# Shaping a helical binder for a YbhB/YbcL family protein

The surface covered by this binder is made mostly of loops, with aromatic side chains, prolines and leucines lying among acidic residues. It belongs to a YbhB/YbcL family Raf kinase inhibitor-like protein from Spirochaetota. The 94-residue minibinder meets it chiefly through helices 1 and 2. All structures and binding outcomes here are computed predictions, not experimental measurements.

Target sequence: MLEAQPSSEELMTLTSPSFANGAYLPSTCAYEAENQSPILAWTEVPAGAASLALICEDIDPSDTLPWTHWLLWNIPPNETMLPSGVSAYEHFPNGMDQGYNDFLELGWGGPCPPLGLHQYSFVLYALDCCIQPASRTRADFLAALEGHVMATASLTGFYESENILVSYQRARRGQALQL

Starting binder sequence: MTRREKALKKLKTLMAQMRQAIRNYGNDEELLSLLLQQWKEQAEDILEKFIELGGPESNIEMTEEFIEIAKIATDDGDYEKFIEEAKKFFKRNK

Predicted starting complex, target first:
Amino acid sequence: MLEAQPSSEELMTLTSPSFANGAYLPSTCAYEAENQSPILAWTEVPAGAASLALICEDIDPSDTLPWTHWLLWNIPPNETMLPSGVSAYEHFPNGMDQGYNDFLELGWGGPCPPLGLHQYSFVLYALDCCIQPASRTRADFLAALEGHVMATASLTGFYESENILVSYQRARRGQALQL
Amino acid sequence: MTRREKALKKLKTLMAQMRQAIRNYGNDEELLSLLLQQWKEQAEDILEKFIELGGPESNIEMTEEFIEIAKIATDDGDYEKFIEEAKKFFKRNK
């Protein structure tokens, strides 16, 4: 049948009760604040999914390499959410694992951008198997996903640095810099 | 969090911000120098706190190293050497 498509792939959604897609992340997520992972929820995981995986990274369009904030895999496929403030364990009783963020810590490491407004991308993957990355790094996480992804969903949050260098921005345009 | 833990978190924040700034603003030496001057001053405050708290010595040494690396840019103006030394610093403090 030409109209039949996997409806769950087209309908899998990732949301947060604490921020809308395209809105600012809660301040409790910030690295220097409470450094708590945000609450996340999802729906319409494809039938036959064996596990879920999640990555959060700061993706600046002008940047060649993202900053990894969170890596999770082997989330049970019947789970529908992650609570706020997921603990920084390597391995959880439900089978879920966490990896190293670019702060070189396990689990969630929140925003602390040096300057300006930064975009944080959450991507949820539905997988046809459990995975075992060779190490708890971004590279090995992505390698372990390859060939197993049944569906994806994404959610975007923003966070702005409190480091306001308005005088410097004016100096970049040839105006005198006063600090 | 303890005072020691707060100081360490501040240092890790500065290290992360420096890594992100090299990545995002490595070709803008004027901006990078202004950011590094701010971070150097904050790291000097952190260093005083670790000394007052009695260490640990590894945190004192890491903070001193951060400050010396920032000076390559802020004091010497040698941004190529700054980036090279910063990348080595991040590698050994993984």

Each round makes substitutions in the current lead, the best binder so far, beginning with the starting design.

## Helix 1 and its surroundings

Round 1 substitutes N to Y at position 93, in helix 4, where the asparagine has no lasting contact with the target. For this variant, we'd expect binding on par with the current lead's, so the lead stays. The tyrosine only grazes target L104, probably too lightly to matter.

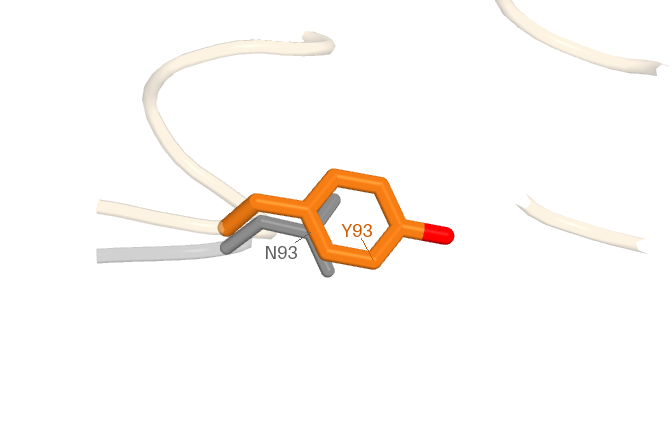
N to Y at position 93, with the old side chain gray and the new one orange; target residues, blue in close-ups, are too distant to appear here. Only one of the repeated predictions is pictured each time, with dashes for its possible hydrogen bonds; only those that persist from model to model count as bonds in the text.

Round 2 combines A to F at position 16 with L to A at position 31. The alanine, in helix 1, rests against target W67 and F103; the leucine, in helix 2, against target L115. The pair is expected to weaken binding and is dropped. The phenylalanine keeps only target F103, while the new alanine merely brushes target L165. Crowding at one site or lost packing at the other could be responsible.

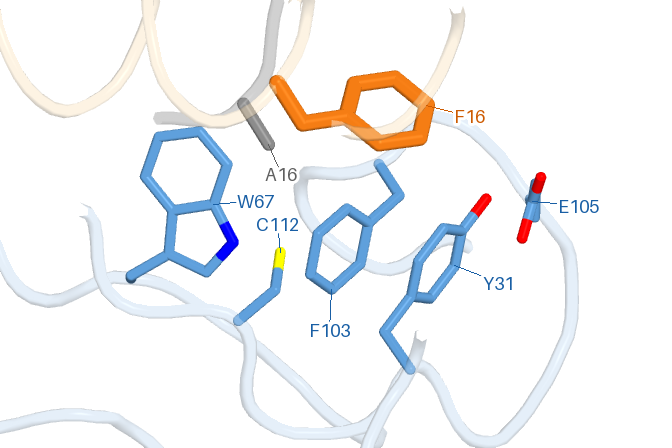
A to F at position 16, with target Y31, W67 and F103.

Round 3 substitutes T to F at position 13, where helix 1 packs against target E32 and C112. Versus the current lead, the variant is predicted to bind worse and is set aside. The ring keeps both partners, and binder R19 and Y25 gain packing against target L104 and P114, respectively. These contacts do not explain the decline.

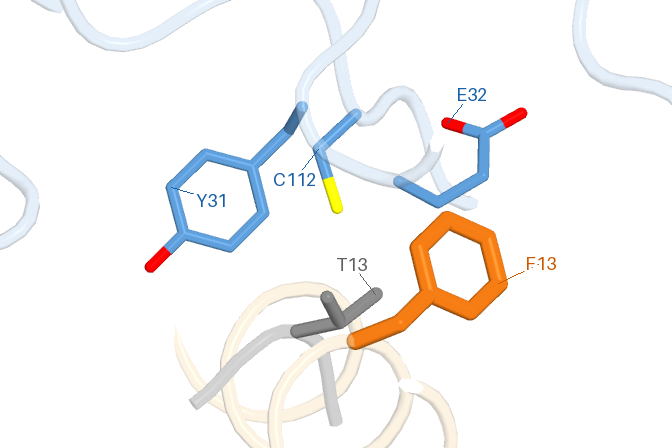
T to F at position 13, with target Y31, E32 and C112.

Round 4 substitutes Q to T at position 38, in helix 2, where glutamine hydrogen-bonds to target N163. For predicted binding, the substitution is neutral, and it is not kept. Threonine packs against target I164 instead, perhaps an even exchange for the hydrogen bond.

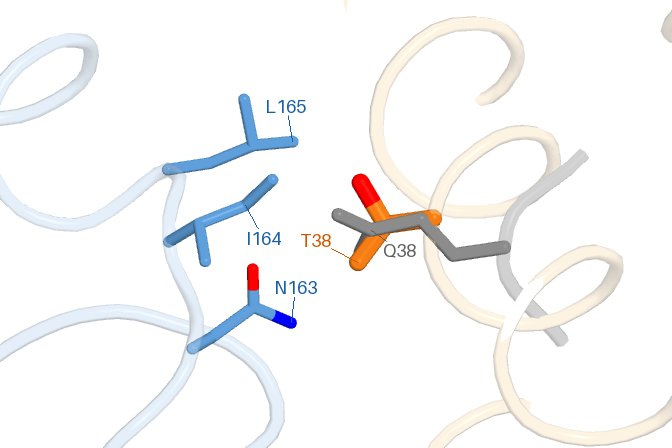
Q to T at position 38, with target N163, I164 and L165.

Round 5 combines K to W at position 9 with L to F at position 31. The lysine, in helix 1, lies against target Y31 and hydrogen-bonds to its backbone; the leucine touches target L115. Carrying both, the binder is predicted to bind far worse than the current lead, which stays. The variant cannot be placed reliably on the target, so contacts cannot tell us which ring is at fault.

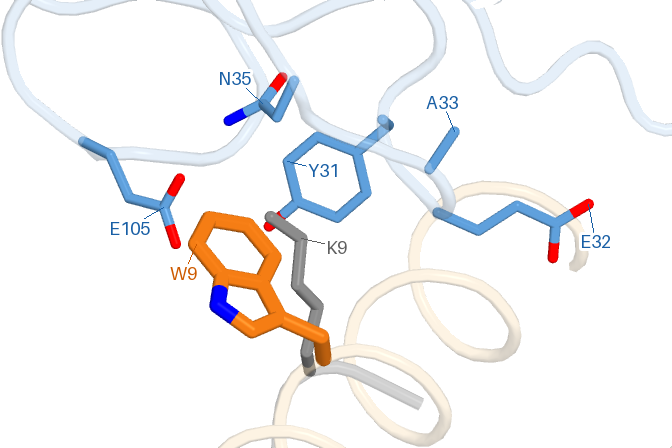
K to W at position 9, with target Y31, E32 and E105.

Round 6 pairs K to F at position 9 with K to E at position 94. These lysines contact target Y31 and L104, respectively, the second from the binder's tail. Looking at this pair, the predicted verdict is unfavorable, and neither is kept. The phenylalanine packs against target Y31 and E32, and the glutamate still touches target L104. A phenyl ring cannot replace lysine's hydrogen bond, however, and binder K10 loses its salt bridge to target E32. Either loss may contribute.

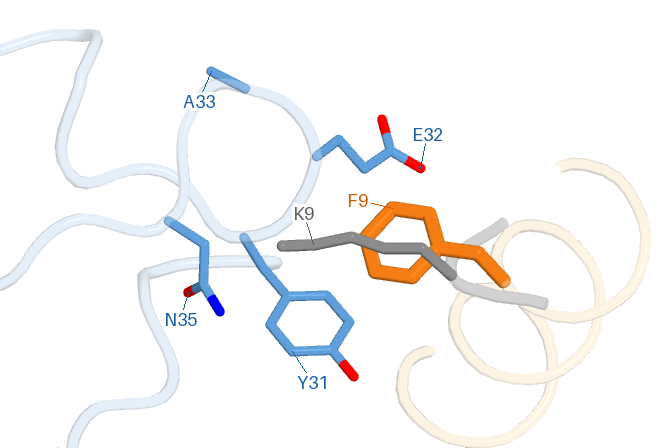
K to F at position 9, with target Y31, E32, A33 and N35.

## Around target P114, W67 and F103

Round 7 substitutes W to F at position 39, where helix 2 rests against target P114. For this variant, we'd expect stronger binding than the current lead's, and it becomes the lead. Phenylalanine only skims target P114 and N163, but binder L35 now packs against target L115. The smaller ring may let helix 2 settle more favorably.

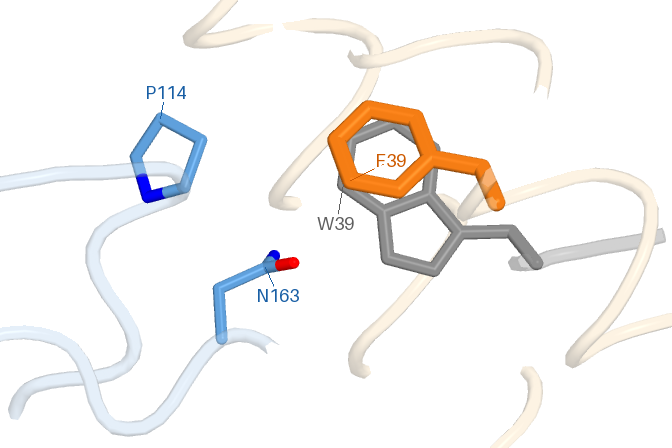
W to F at position 39, with target P114 and N163.

Round 8 combines A to I at position 16 with R to Y at position 23, both in helix 1. The alanine touches target F103; the arginine lies against target W67 and hydrogen-bonds to the backbone of target P66. The pair is expected to weaken binding and is discarded. Isoleucine contacts target Y31, F103 and C112, and tyrosine contacts target L65 and W67. The added packing may not repay the lost hydrogen bond or the extra bulk at binder position 16.

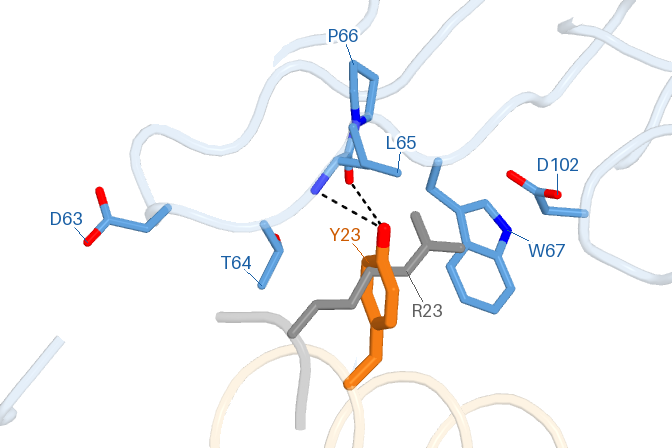
R to Y at position 23, with target L65, P66, W67 and D102.

Round 9 pairs K to G at position 9 with Q to E at position 20. The lysine contacts target Y31 and E32. The glutamine, also in helix 1, packs against target W67 and P114 and hydrogen-bonds to the backbone of target C112. Versus the current lead, this variant is predicted to bind far worse and is dropped. No dependable bound arrangement emerges. Glycine may destabilize the helix, while glutamate loses a hydrogen-bond donor and brings negative charge near target D58.

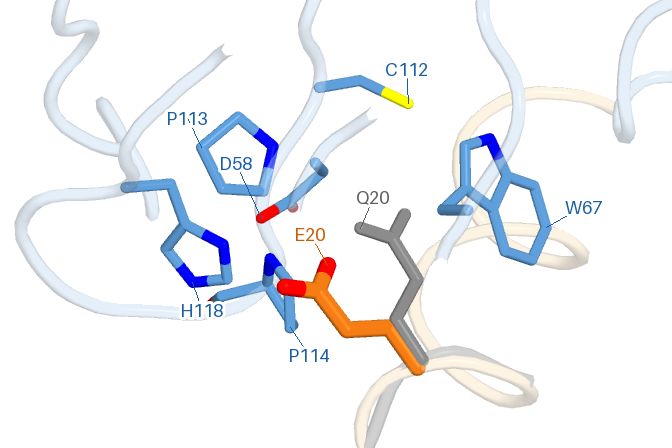
Q to E at position 20, laid onto the earlier design's pose, with target D58, W67, C112 and P114.

Round 10 substitutes A to Y at position 16 alone, replacing the methyl group that touches target F103. For predicted binding, this is strongly detrimental, and alanine stays. Tyrosine packs against target Y31 and F103, but binder Q20 loses its hydrogen bond to the backbone of target C112. Together with the phenylalanine and isoleucine variants, this suggests that the site has little spare room.

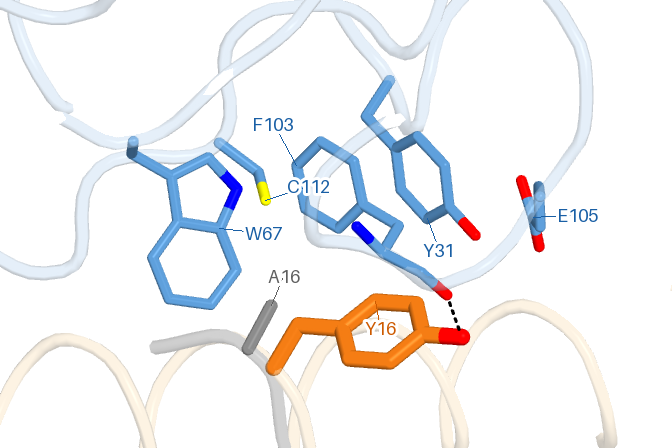
A to Y at position 16, with target Y31, W67, F103 and C112.

## The target's acidic patch and the helix 2 face

Round 11 combines N to R at position 24, in helix 1, with Q to N at position 38. Both old residues make only glancing contacts: the asparagine with target D60, D63, P114 and H118, the glutamine with target N163, I164, L165 and S167. Carrying both substitutions, the binder is predicted to bind better than the current lead and replaces it. Arginine forms salt bridges with target D58 and D60 and a hydrogen bond with target H118, while binder N38 packs against target L165. Charge complementarity is a plausible reason, although neither substitution is tested alone.

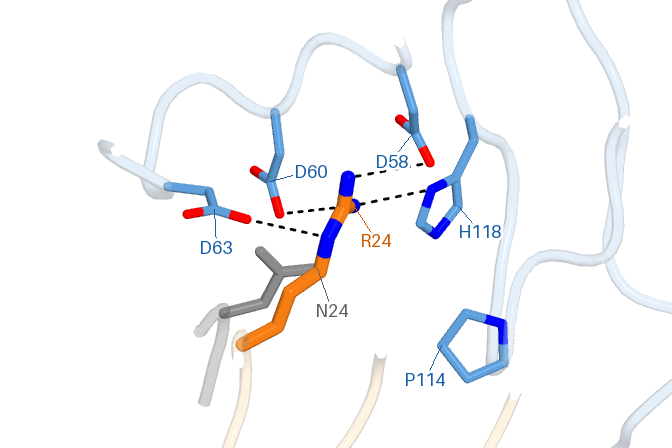
N to R at position 24, with target D58, D60 and H118.

Round 12 pairs L to W at position 31 with N to T at position 38. The old residues touch target Y168 and L165, respectively. Looking at this pair, the computed verdict is unfavorable, so the lead stands. Tryptophan meets target L115, and threonine grazes target I164 and S167. Binder R19 gains packing with target F103, and binder E41 a salt bridge with target R170. However, binder K9, K10 and T13 lose packing against target Y31, E32 and C112, suggesting that changes in helix 2 can unsettle helix 1.

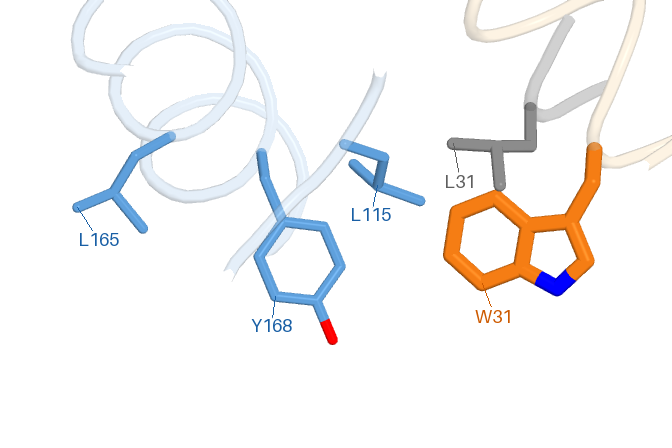
L to W at position 31, with target L115, L165 and Y168.

Round 13 combines R to W at position 24 with I to L at position 46. The arginine engages target D58, D60 and H118; the isoleucine, in helix 2, has no persistent target contact. For this variant, we'd expect stronger binding than the current lead's, and both substitutions are carried forward. Tryptophan packs against target D58, W67, P114 and H118 and hydrogen-bonds to the backbone of target L65. Binder K12 gains contact with target Y31, while binder Q20 loses its hydrogen bond to target C112. The broad indole may outweigh the lost salt bridges, though the leucine, still off the interface, could help indirectly.

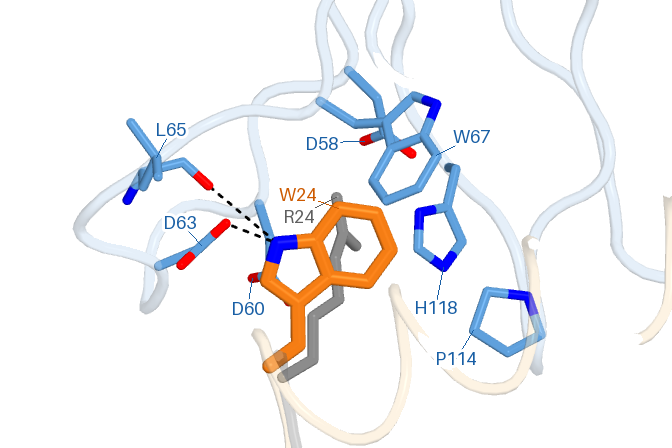
R to W at position 24, with target D58, L65, W67, P114 and H118.

## The glutamines of helix 1 and the interface rim

Round 14 pairs K to N at position 10 with Q to F at position 17, both in helix 1. The lysine forms a salt bridge with target E32. The glutamine hydrogen-bonds to target N163 and the backbone of target C112 and P113. The pair is expected to weaken binding greatly and is rejected. Asparagine makes no stable contact, and phenylalanine packs against target C112, P113 and P114. Binder Q20 regains its hydrogen bond and binder L31 meets target L115, but the lost polar interactions probably matter more.

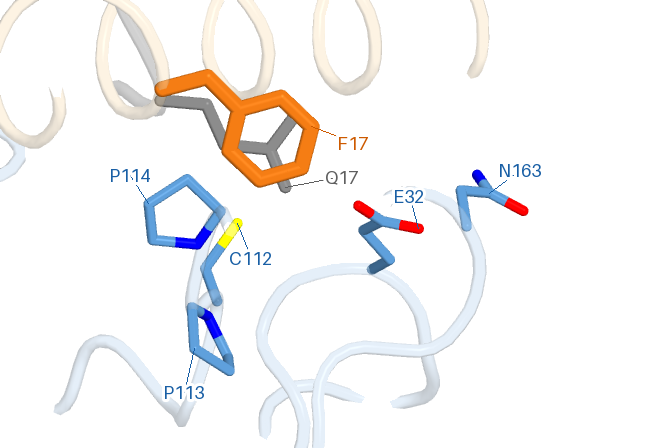
Q to F at position 17, with target C112, P113, P114 and N163.

Round 15 combines Q to N at position 20 with Y to E at position 25, in helix 1. The glutamine rests against target W67 and P114; the tyrosine brushes target P114, L115 and H118. Versus the current lead, the variant is predicted to bind far worse and is dropped. The binder shifts, leaving asparagine against target P114 and H118 and glutamate without a steady partner. Binder T13 and R23 gain polar contacts with target E32 and D58, but binder K10 loses packing and binder Q17 loses hydrogen bonds to target P113 and N163. The shorter amide or the added negative charge may drive the shift.

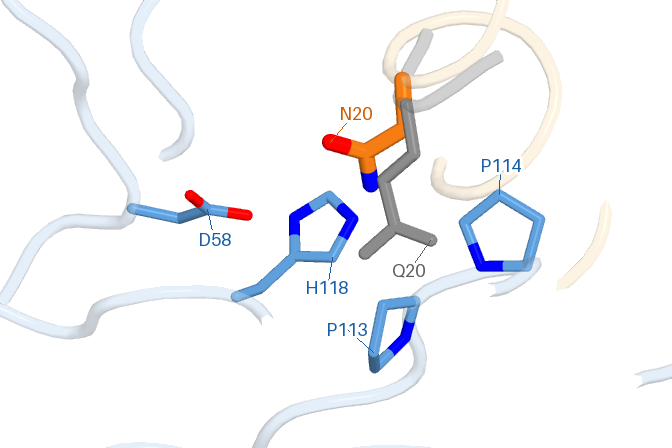
Q to N at position 20, with the old binder laid onto the new pose, beside target D58, P113, P114 and H118.

Round 16 pairs G to R at position 26, in a loop, with F to L at position 89, in helix 4. Neither old residue consistently touches the target. For predicted binding, the pair is neutral, and the lead is unchanged. Both new residues stay off the interface. Elsewhere, gains by binder Q20 and K87 may offset losses by binder K12, Q17 and Q42.

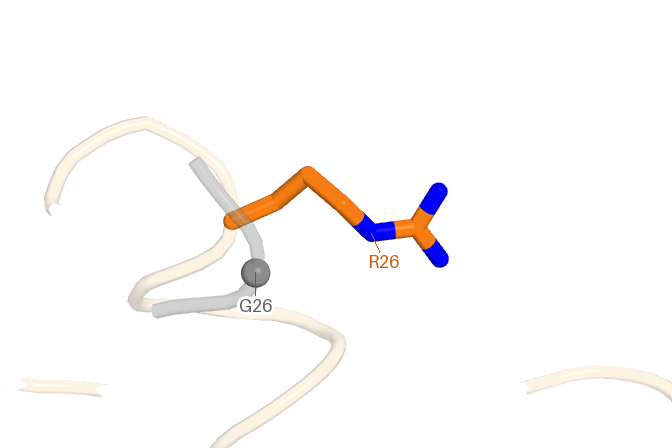
G to R at position 26, with no target residue near enough to draw.

## The whole interface

The best design is the lead from round 13, predicted to bind far better than the start. It carries N to W at position 24, Q to N at position 38, W to F at position 39 and I to L at position 46.

Final binder sequence: MTRREKALKKLKTLMAQMRQAIRWYGNDEELLSLLLQNFKEQAEDLLEKFIELGGPESNIEMTEEFIEIAKIATDDGDYEKFIEEAKKFFKRNK

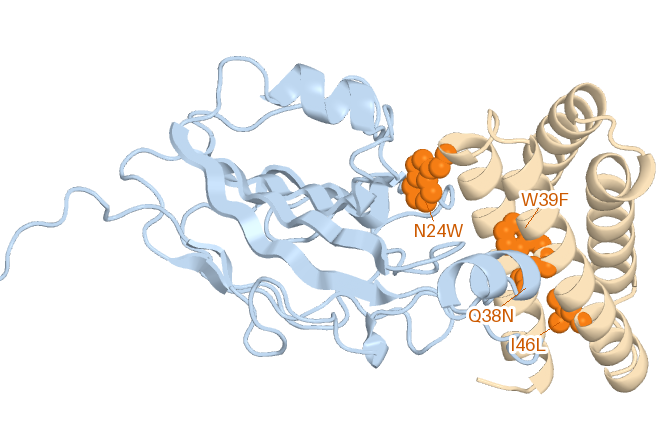
The final complex, with the target pale blue, the binder pale orange and side chains that differ from the start as orange spheres.

The predictions favor a helix 1 that combines polar contacts with close packing: lysines at positions 9 and 10 beside target Y31 and E32, glutamines at 17 and 20 around target P114, and arginines at 19 and 23 against target W67 and D102. Position 24 favors a large side chain reaching target D58 and H118, with tryptophan in the best design. On helix 2, they favor phenylalanine over tryptophan at 39, alongside leucines at 31, 34 and 35 and asparagine at 38, covering target L115, L165 and Y168. Several of these preferences rest on paired substitutions or on contacts alone. The predictions most directly disfavor aromatic bulk in place of binder T13 and A16, and they also disfavor every variant that replaces binder K9, K10, Q17, Q20, R23 or L31.